# Mutating a nanobody against an Iris pallida DUF659 protein

Target, a DUF659 domain-containing protein from Iris pallida (possibly a single domain): MGVRKNLYWTPCAAHCIDLMLKDIANDPSIKSLIQKSQELTCFIYNHGWALSLMRTETRNGELVRPAITRFATNFLALDSIITHQDDLKRMKNTRGWAENYMKLNRKDREKANVVVGLIDSQTYWRDIAGVTAIFGPLVKVLRMVDSDDKAEMGHLYEAMAEPNL

Starting nanobody (VHH), numbered sequentially like the target: EVQLVESGGGTVQPGGSLRLSCEVSGTSARIRNRGWDRQAPGKQRELVATIISERQPAYADSVKGRFAISRDKDKNTVYLEMNNLKPEDTAVYYCDVTSNDPFTASTRTSWGQGTQVTVSS

Predicted structure:
């Protein structure tokens, strides 16, 4: 949506960022990573015992839940997951996890196995680290656009003129 | 592919003990969970014990304190030590493994042929 072009913001900078993000979102490997991360967060937030263990290990931290159709939210989700990598590894190794795992029905145990498999996967963590390192600056710029402060519109224009990726 | 061969079943009196073994052959580097299921006559198969992430043992409530799961990574073998056996422990015991594809993080569970355990006086 265009804002009136009378001061410190140009729609061209926002449009360029949007085009770059559309190209990224179409990458099959990034879609796969987001889907895996959605499965992980969905399991944790849908099982109260897992959510409680996650919050214990993260010291009341939260994960951001991915939305396949919302690119900026998905980067925040990946960032939240990798920030808590060691916490998630501890979570799955707790006695509480083991005891509640045995109480799950077969369908939910299969979902838990996928989650544990992701947490144990060096490939999964490498992929998240790669995506967040490359595209973290773009997400930071987008958060500046969401500000109602006119001065921050000037910051977006400067960042787009000379990205240092 | 992973192949599983169970052994060590047999008949024992109540209060007795047995040690089940499961030799795992094939690619074991991708195995994350190793466990034992059982199926009693007329009942559904149930998970009895497992080692989550190759490190965290977990047990069904019905066997806690009586059964101990372990592995010998040198022999690629999973053990179930069953103590203070009761008639309700009578079942076919199946070794299982859950493996991960390191590139897709998908999982697969494989089972062995089973070994009979009978607890009778």
């Amino acid at each position: 949506m265009g804002v009136r072009k009378n001061l410190y913001w140009t729609p061209c900078a926002a449009h360029c960022i949007d085009l770059m993000l559309k190209d990224i979102a179409n990458d099959p490997s990034i879609k796969s990573l987001i889907q895996k991360s959605q499965e992980l967060t969905c399991f944790i937030y849908n099982h109260g015992w897992a959510l409680s263990l996650m919050r214990t290990e993260t010291r009341n931290g939260e994960l951001v839940r991915p939305a396949i159709t919302r690119f900026a939210t998905n980067f925040l989700a990946l960032d939240s997951i990798i920030t808590h990598q060691d916490d998630l590894k501890r979570m799955k190794n707790t006695r509480g996890w083991a005891e509640n795992y045995m109480k799950l029905n077969r369908k939910d145990r299969e979902k838990a196995n996928v989650v544990v498999g992701l947490i144990d996967s060096q490939t999964y963590w490498r992929d998240i680290a790669g995506v967040t390192a490359i595209f973290g600056p773009l997400v930071k710029v987008l958060r500046m656009v969401d500000s109602d402060d006119k001065a921050e519109m000037g910051h977006l224009y400067e960042a787009m003129a000379e990205p240092n990726l | 592919e992973v192949q599983l061969v169970e052994s060590g079943g047999g008949t024992v009196q109540p209060g007795g003990s047995l040690r089940l073994s499961c030799e795992v052959s094939g690619t074991s580097a991708r195995i994350r969970n190793r466990g034992w299921d059982r199926q009693a006559p007329g009942k559904q198969r149930e998970l009895v014990a497992t080692i989550i992430s190759e490190r965290q043992p977990a047990y069904a409530d019905s066997v806690k304190g009586r059964f101990a799961i372990s592995r010998d990574k040198d022999k690629n073998t999973v053990y179930l030590e069953m103590n203070n056996l009761k008639p309700e422990d009578t079942a076919v015991y199946y070794c299982d493994v859950t493996s991960n594809d390191p590139f897709t993080a998908s999982t697969r569970t494989s089972w062995g042929q089973g070994t009979q355990v009978t607890v009778s006086s």

The site was largely helical, spanning target K92 to T123, with K36 nearby. It offered nonpolar surface (A98, Y101, M102, V116, L118) among polar and charged groups (N93, R109, N113, D120).

All structures and outcomes came from computational prediction, and none was confirmed by experiment. Each round mutated the best nanobody so far, called the template, and was compared with it.

## Round 1

The mutations were R32→Q in CDR1, S53→N in CDR2 and T107→V in CDR3. R32 had rested against target D120, S53 had hydrogen-bonded to target K92 and D120, and T107 had touched target N113.

The variant was predicted to bind better and became the template. Q32 bonded to the target's N113 backbone and touched V116, N53 bonded to its K92 backbone and N93, and V107 covered its N113 and V114. The amides probably suited exposed polar groups and valine the nonpolar V114, though their contributions were not separated.

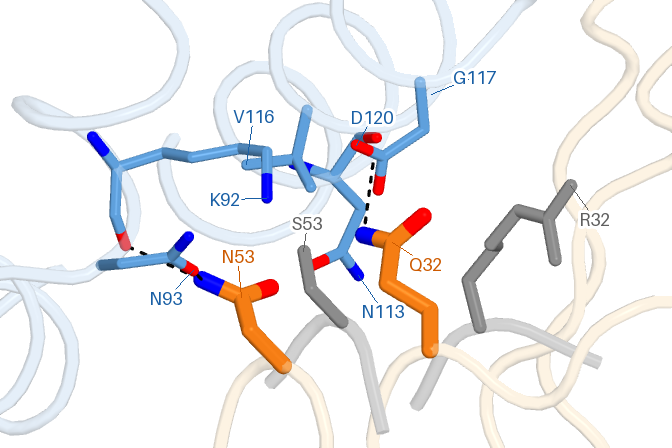
S53→N and R32→Q near target K92, N93, N113 and D120, with old side chains gray, new ones orange and target residues blue. Dashes in these pictures mark polar contacts in a single prediction; the text follows the consensus of the predictions, so the two can differ.

## Round 2

Y59→N changed a CDR2 residue that grazed target M102, while V107→M lengthened the side chain lying on target N113 and V114.

Predicted binding was worse. Both positions kept their contacts, but binder P102 lost a backbone hydrogen bond to target S121. Flexible methionine may have nudged CDR3.

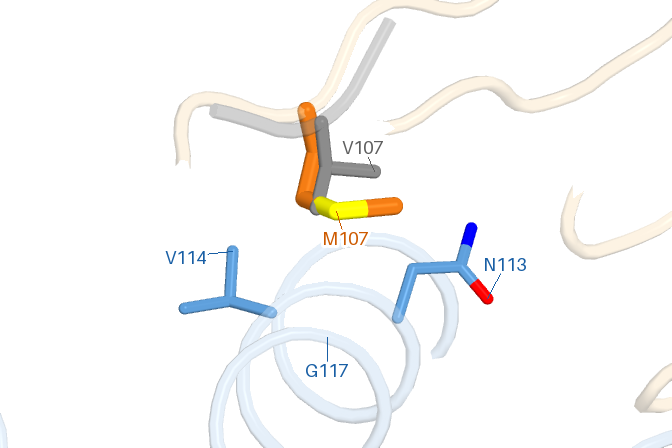
V107→M beside target N113 and V114.

## Round 3

N33→S and N53→Y replaced two hydrogen-bonding asparagines. N33, in CDR1, had engaged target Y101 and N113, and N53 had engaged target K92 and N93.

This pair was predicted to bind far worse. S33 made no lasting contact, and Y53 bonded to target D120 instead. Serine was probably too short, and tyrosine too bulky, to preserve the original bonds.

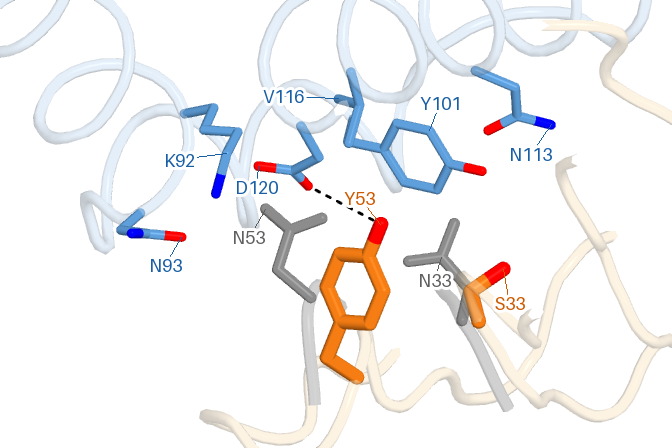
N53→Y and N33→S near target K92, N93, Y101, N113 and D120.

## Round 4

R30→N altered a CDR1 residue bonded to the target's D120 backbone. A58→L enlarged a CDR2 residue resting on target A98 and M102.

Predicted binding was about the same, so the template stayed. N30 lost steady contact, while L58 kept alanine's partners. Either both mutations mattered little or their effects cancelled.

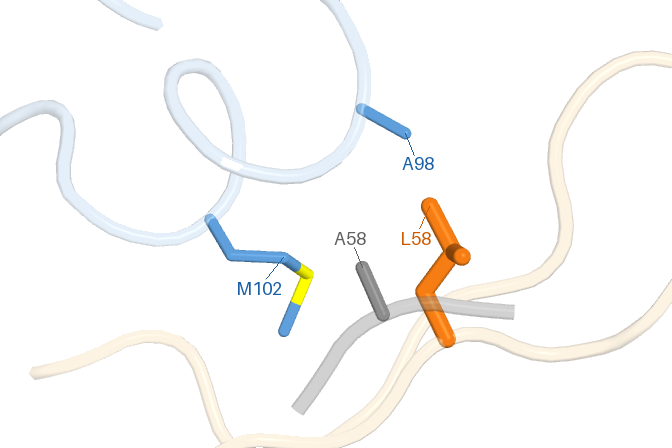
A58→L against target A98 and M102.

## Round 5

Y59→W enlarged the ring skimming target M102, and A105→T added a hydroxyl where CDR3 met target L118.

The variant was predicted to bind much as the template did and was not kept. W59 remained peripheral. T105 added a hydrogen bond to target K36, perhaps too exposed to water to contribute much.

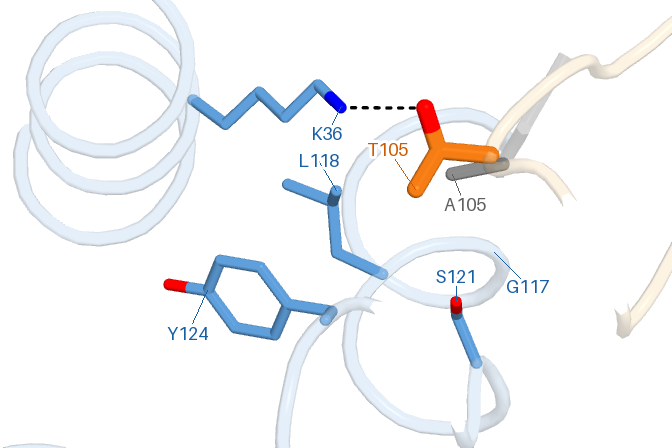
A105→T near target K36 and L118.

## Round 6

This round combined R30→S, Q32→L and N100→K. R30 and Q32 had bonded to the target backbone at D120 and N113, respectively, and N100 in CDR3 had lain against target G117.

The combination was predicted to bind worse. Both CDR1 bonds vanished, as did CDR3 backbone bonds to target S121 and T123. K100 reached target D120, apparently without making up for those losses.

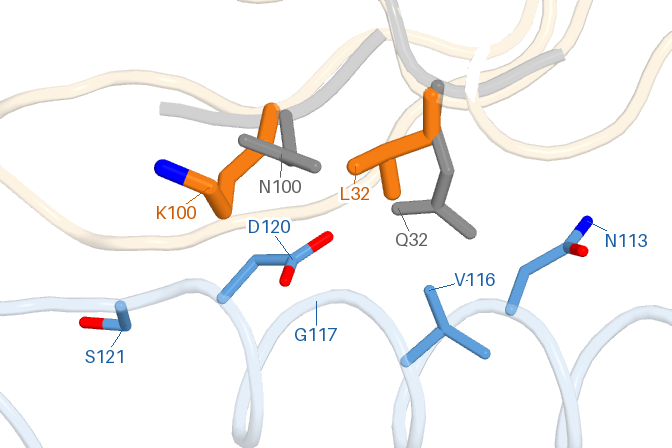
Q32→L and N100→K near target N113, V116, G117 and D120.

## Round 7

N33→G removed the side chain bonded to target Y101 and N113. N53→F put a ring in place of the amide bonded to target K92 and N93.

Worse binding was predicted, and the pose shifted. G33 had no steady partner, and F53 leaned on target D120. Neither has a hydrogen-bonding side chain, which plausibly loosened the fit.

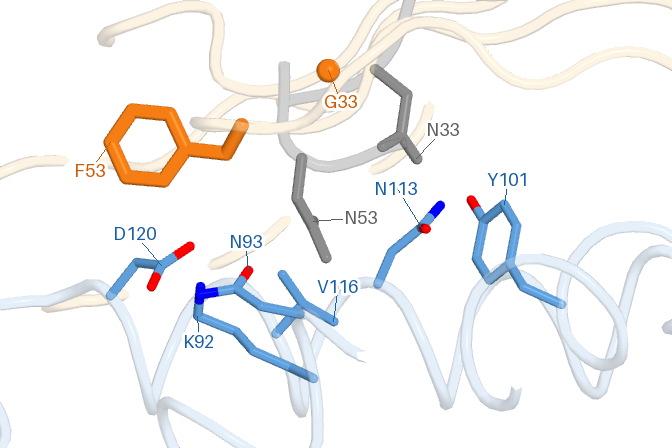
N53→F and N33→G near target K92, N93, Y101, N113 and D120.

## Round 8

The mutations were R55→G, at a CDR2 contact with target N93, and F103→Y, where the CDR3 backbone bonded to target T123.

Predicted binding was essentially unchanged, and the template was retained. G55 only brushed target N93, and Y103 lost steady contact. A new salt bridge from binder R30 to target D120 may have compensated.

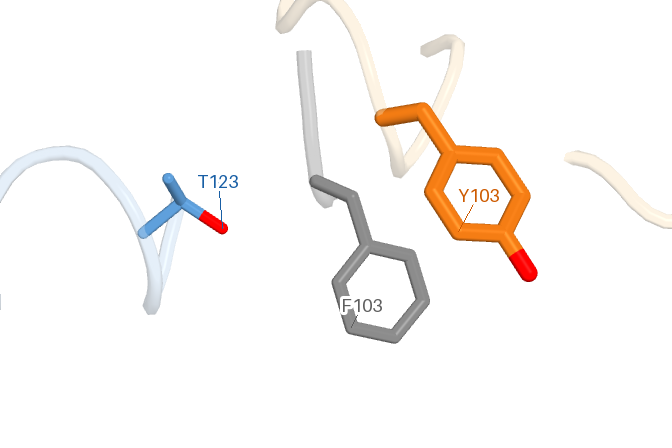
F103→Y near target T123.

## Round 9

R30→S and Q32→E changed the residues bonded to the target backbone at D120 and N113. Y59→M replaced the ring at the edge of target M102.

The prediction was for worse binding. S30 lost contact, M59 stayed marginal, and E32 gave up glutamine's bond while sitting near target D120. Repulsion between these two acids likely contributed.

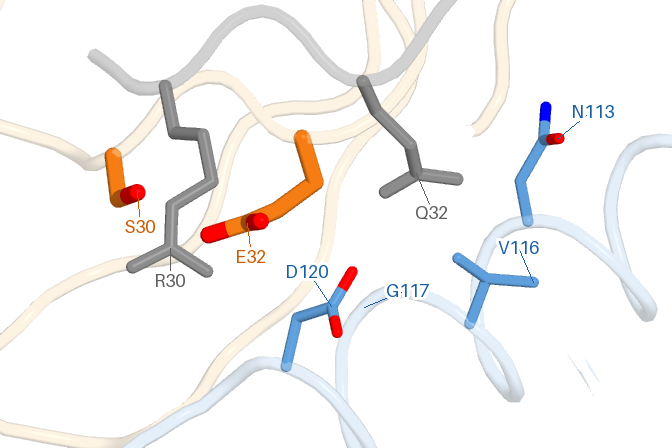
Q32→E and R30→S near target N113 and D120.

## Round 10

A58→M, N100→H and V107→Q enlarged three residues. A58 had touched target A98 and M102, N100 target G117, and V107 target N113 and V114.

The variant was predicted to bind far worse. It could not be placed reliably on the target, so contacts offered no explanation.

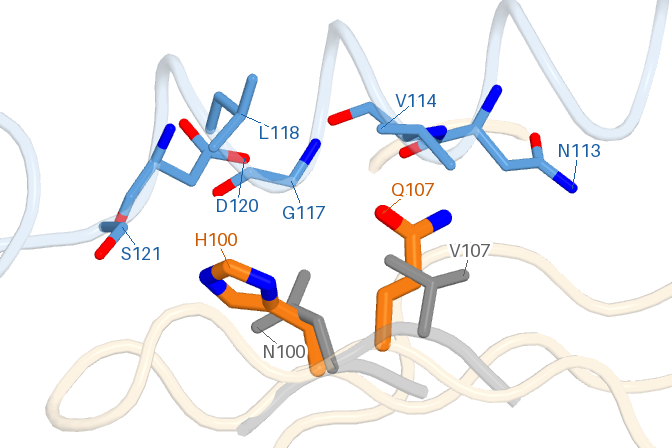
V107→Q and N100→H near target N113, V114 and G117.

## Round 11

I52→V and Q56→R both lay in CDR2. I52 had sat against target A98 and Y101, while Q56 had bonded to the target's N93 backbone and touched A98.

This variant was predicted to bind better and became the template. V52 kept isoleucine's partners. R56 preserved the bond and extended over target T94 and R95, despite the latter's like charge, while binder T50 met target Y101. Arginine's reach and the smaller valine may together have seated the loop more closely.

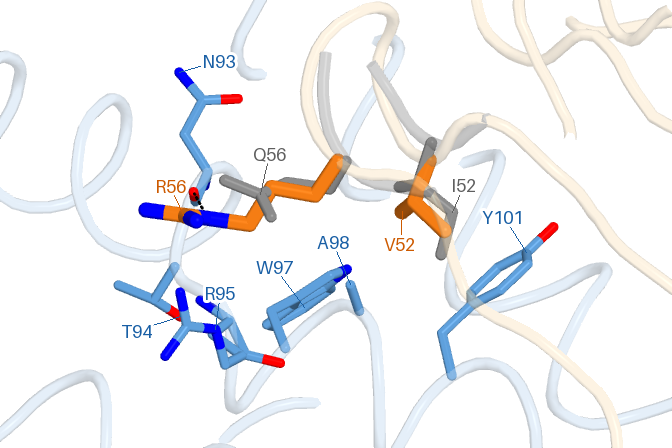
Q56→R and I52→V near target N93, T94, R95, A98 and Y101.

## Round 12

T98→P, V107→I and T109→I changed three CDR3 residues around target N113. T98 and V107 had pressed against it, and T109 had scarcely reached it.

Predicted binding was far worse, and no dependable pose emerged. Proline, which lacks a backbone NH, may have disturbed the base of the loop, but this was not isolated.

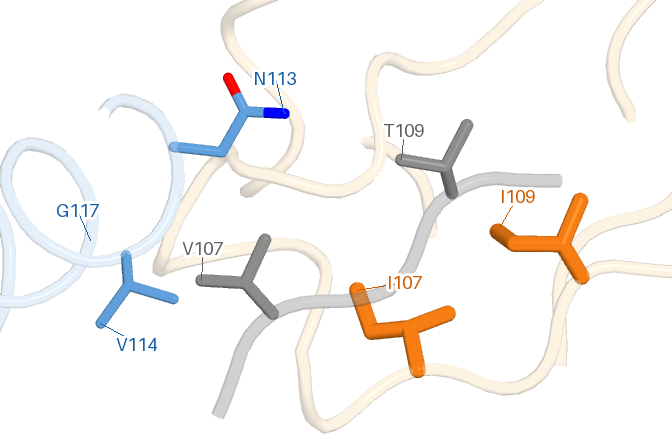
V107→I and T109→I, laid onto the template's pose, near target N113 and V114.

## Round 13

N33→L exchanged the amide bonded to target Y101 and N113 for a similarly sized hydrocarbon. P102→R replaced a CDR3 proline whose backbone bonded to target S121 and T123.

The pair was predicted to bind far worse. L33 touched target N113 and V116 without hydrogen bonds, neighbouring Q32 lost its bond, and R102 kept only the bond to target T123. Nonpolar contact seemed a poor substitute for this polar network.

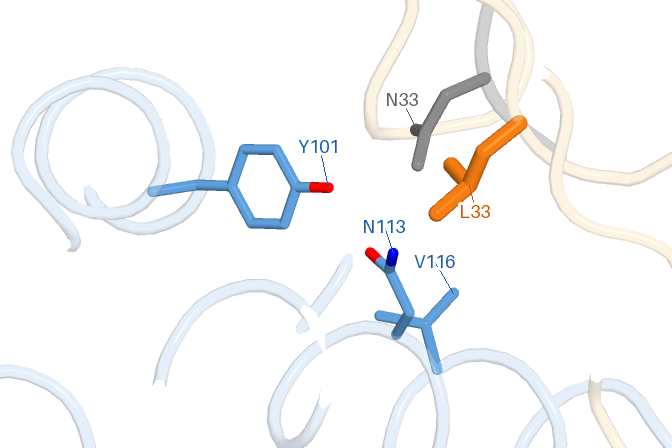
N33→L near target Y101, N113 and V116.

## Round 14

Q32→M replaced the amide bonded to the target's N113 backbone. N100→V changed a residue now only brushing target G117 and D120.

Binding was predicted to be worse. M32 lay on target N113 and V116 without the bond, and V100 remained marginal. Losing the amide was a plausible cause.

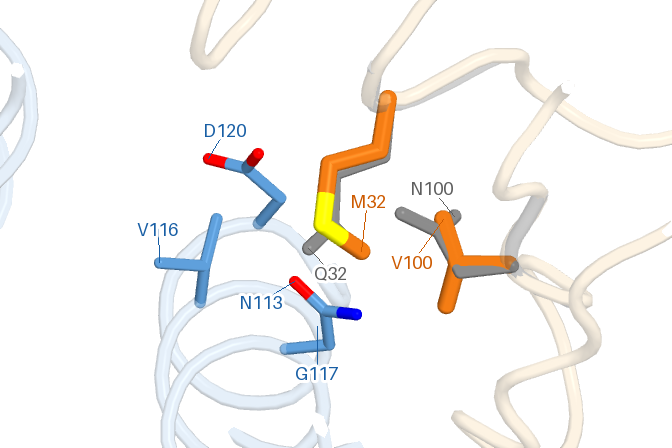
Q32→M and N100→V near target N113, V116, G117 and D120.

## Round 15

T98→H and P102→H introduced two histidines into CDR3. T98 had touched target N113, and P102 had bonded to target S121 and T123.

The variant was predicted to bind worse. Both histidines made only glancing contact, and the backbone bonds at position 102 disappeared. Proline's rigidity may have helped position the loop.

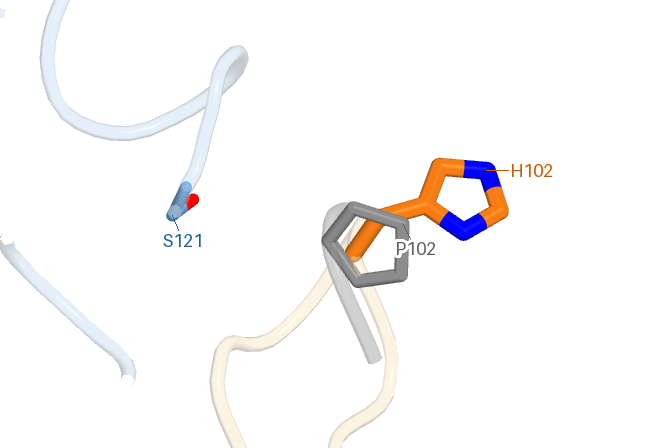
P102→H near target S121.

## Round 16

The mutations were N33→E, Y59→F and P102→Y. N33 had bonded to target Y101 and N113, Y59 had grazed target M102, and P102 had bonded to target S121 and T123.

Worse binding was predicted. E33 and F59 hardly met the target. Y102 gained broad contact, including bonds to target K36 and D127, but binder F103 lost its bond to target T123. The new contacts apparently could not offset losses there and at position 33.

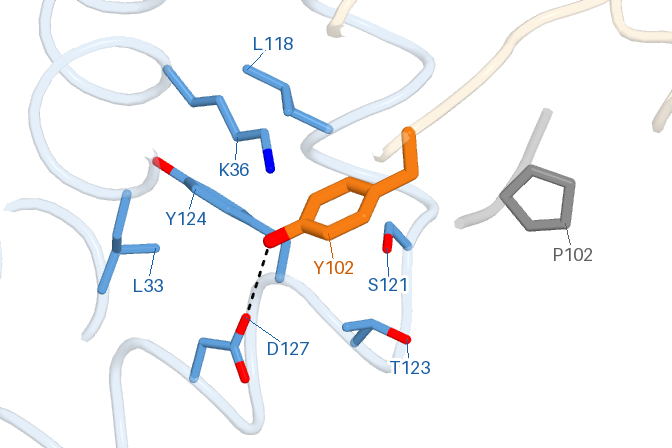
P102→Y near target K36, L118, T123 and D127, with the old binder laid onto the new pose.

## The best design

The design from round 11 was the best overall: EVQLVESGGGTVQPGGSLRLSCEVSGTSARIQNRGWDRQAPGKQRELVATIVNERRPAYADSVKGRFAISRDKDKNTVYLEMNNLKPEDTAVYYCDVTSNDPFTASVRTSWGQGTQVTVSS

It carried R32→Q, I52→V, S53→N, Q56→R and T107→V. It was predicted to bind far better than the starting nanobody, with moderate confidence in the modelled interface.

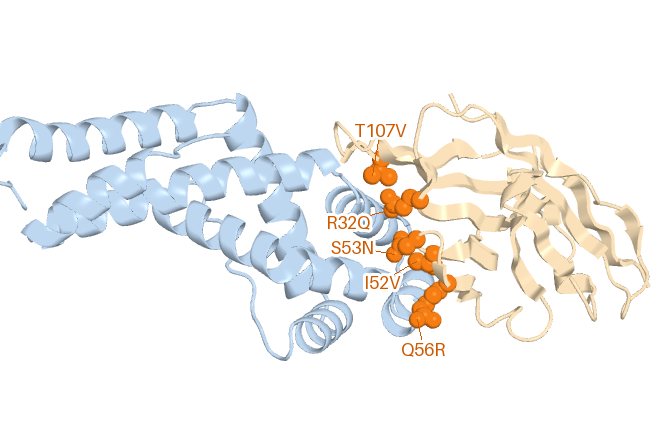
The final complex, with the target pale blue, the binder pale orange and side chains differing from the start as orange spheres.

## What the predictions favored

Because mutations always came in groups, preferences at single positions were inferred. The predictions favored neutral amides at binder positions 32, 33 and 53, hydrogen-bonding to target N113, Y101 and the K92 backbone. In CDR2 they favored compact V52 on target A98 and Y101, paired with long R56 along target N93 to R95. Framework L47 covered target M102 and R109.

In CDR3 they favored small T98 and V107 against target N113, and P102 with its backbone bonded to target S121 and T123. Binder positions 30, 55, 58, 59, 103 and 105 each tolerated at least one substitution.

The predictions argued against nonpolar or acidic residues at binder positions 32 and 33, shortening N33, aromatic rings at 53, replacing T98, N100 or P102 with the residues tried, and enlarging V107.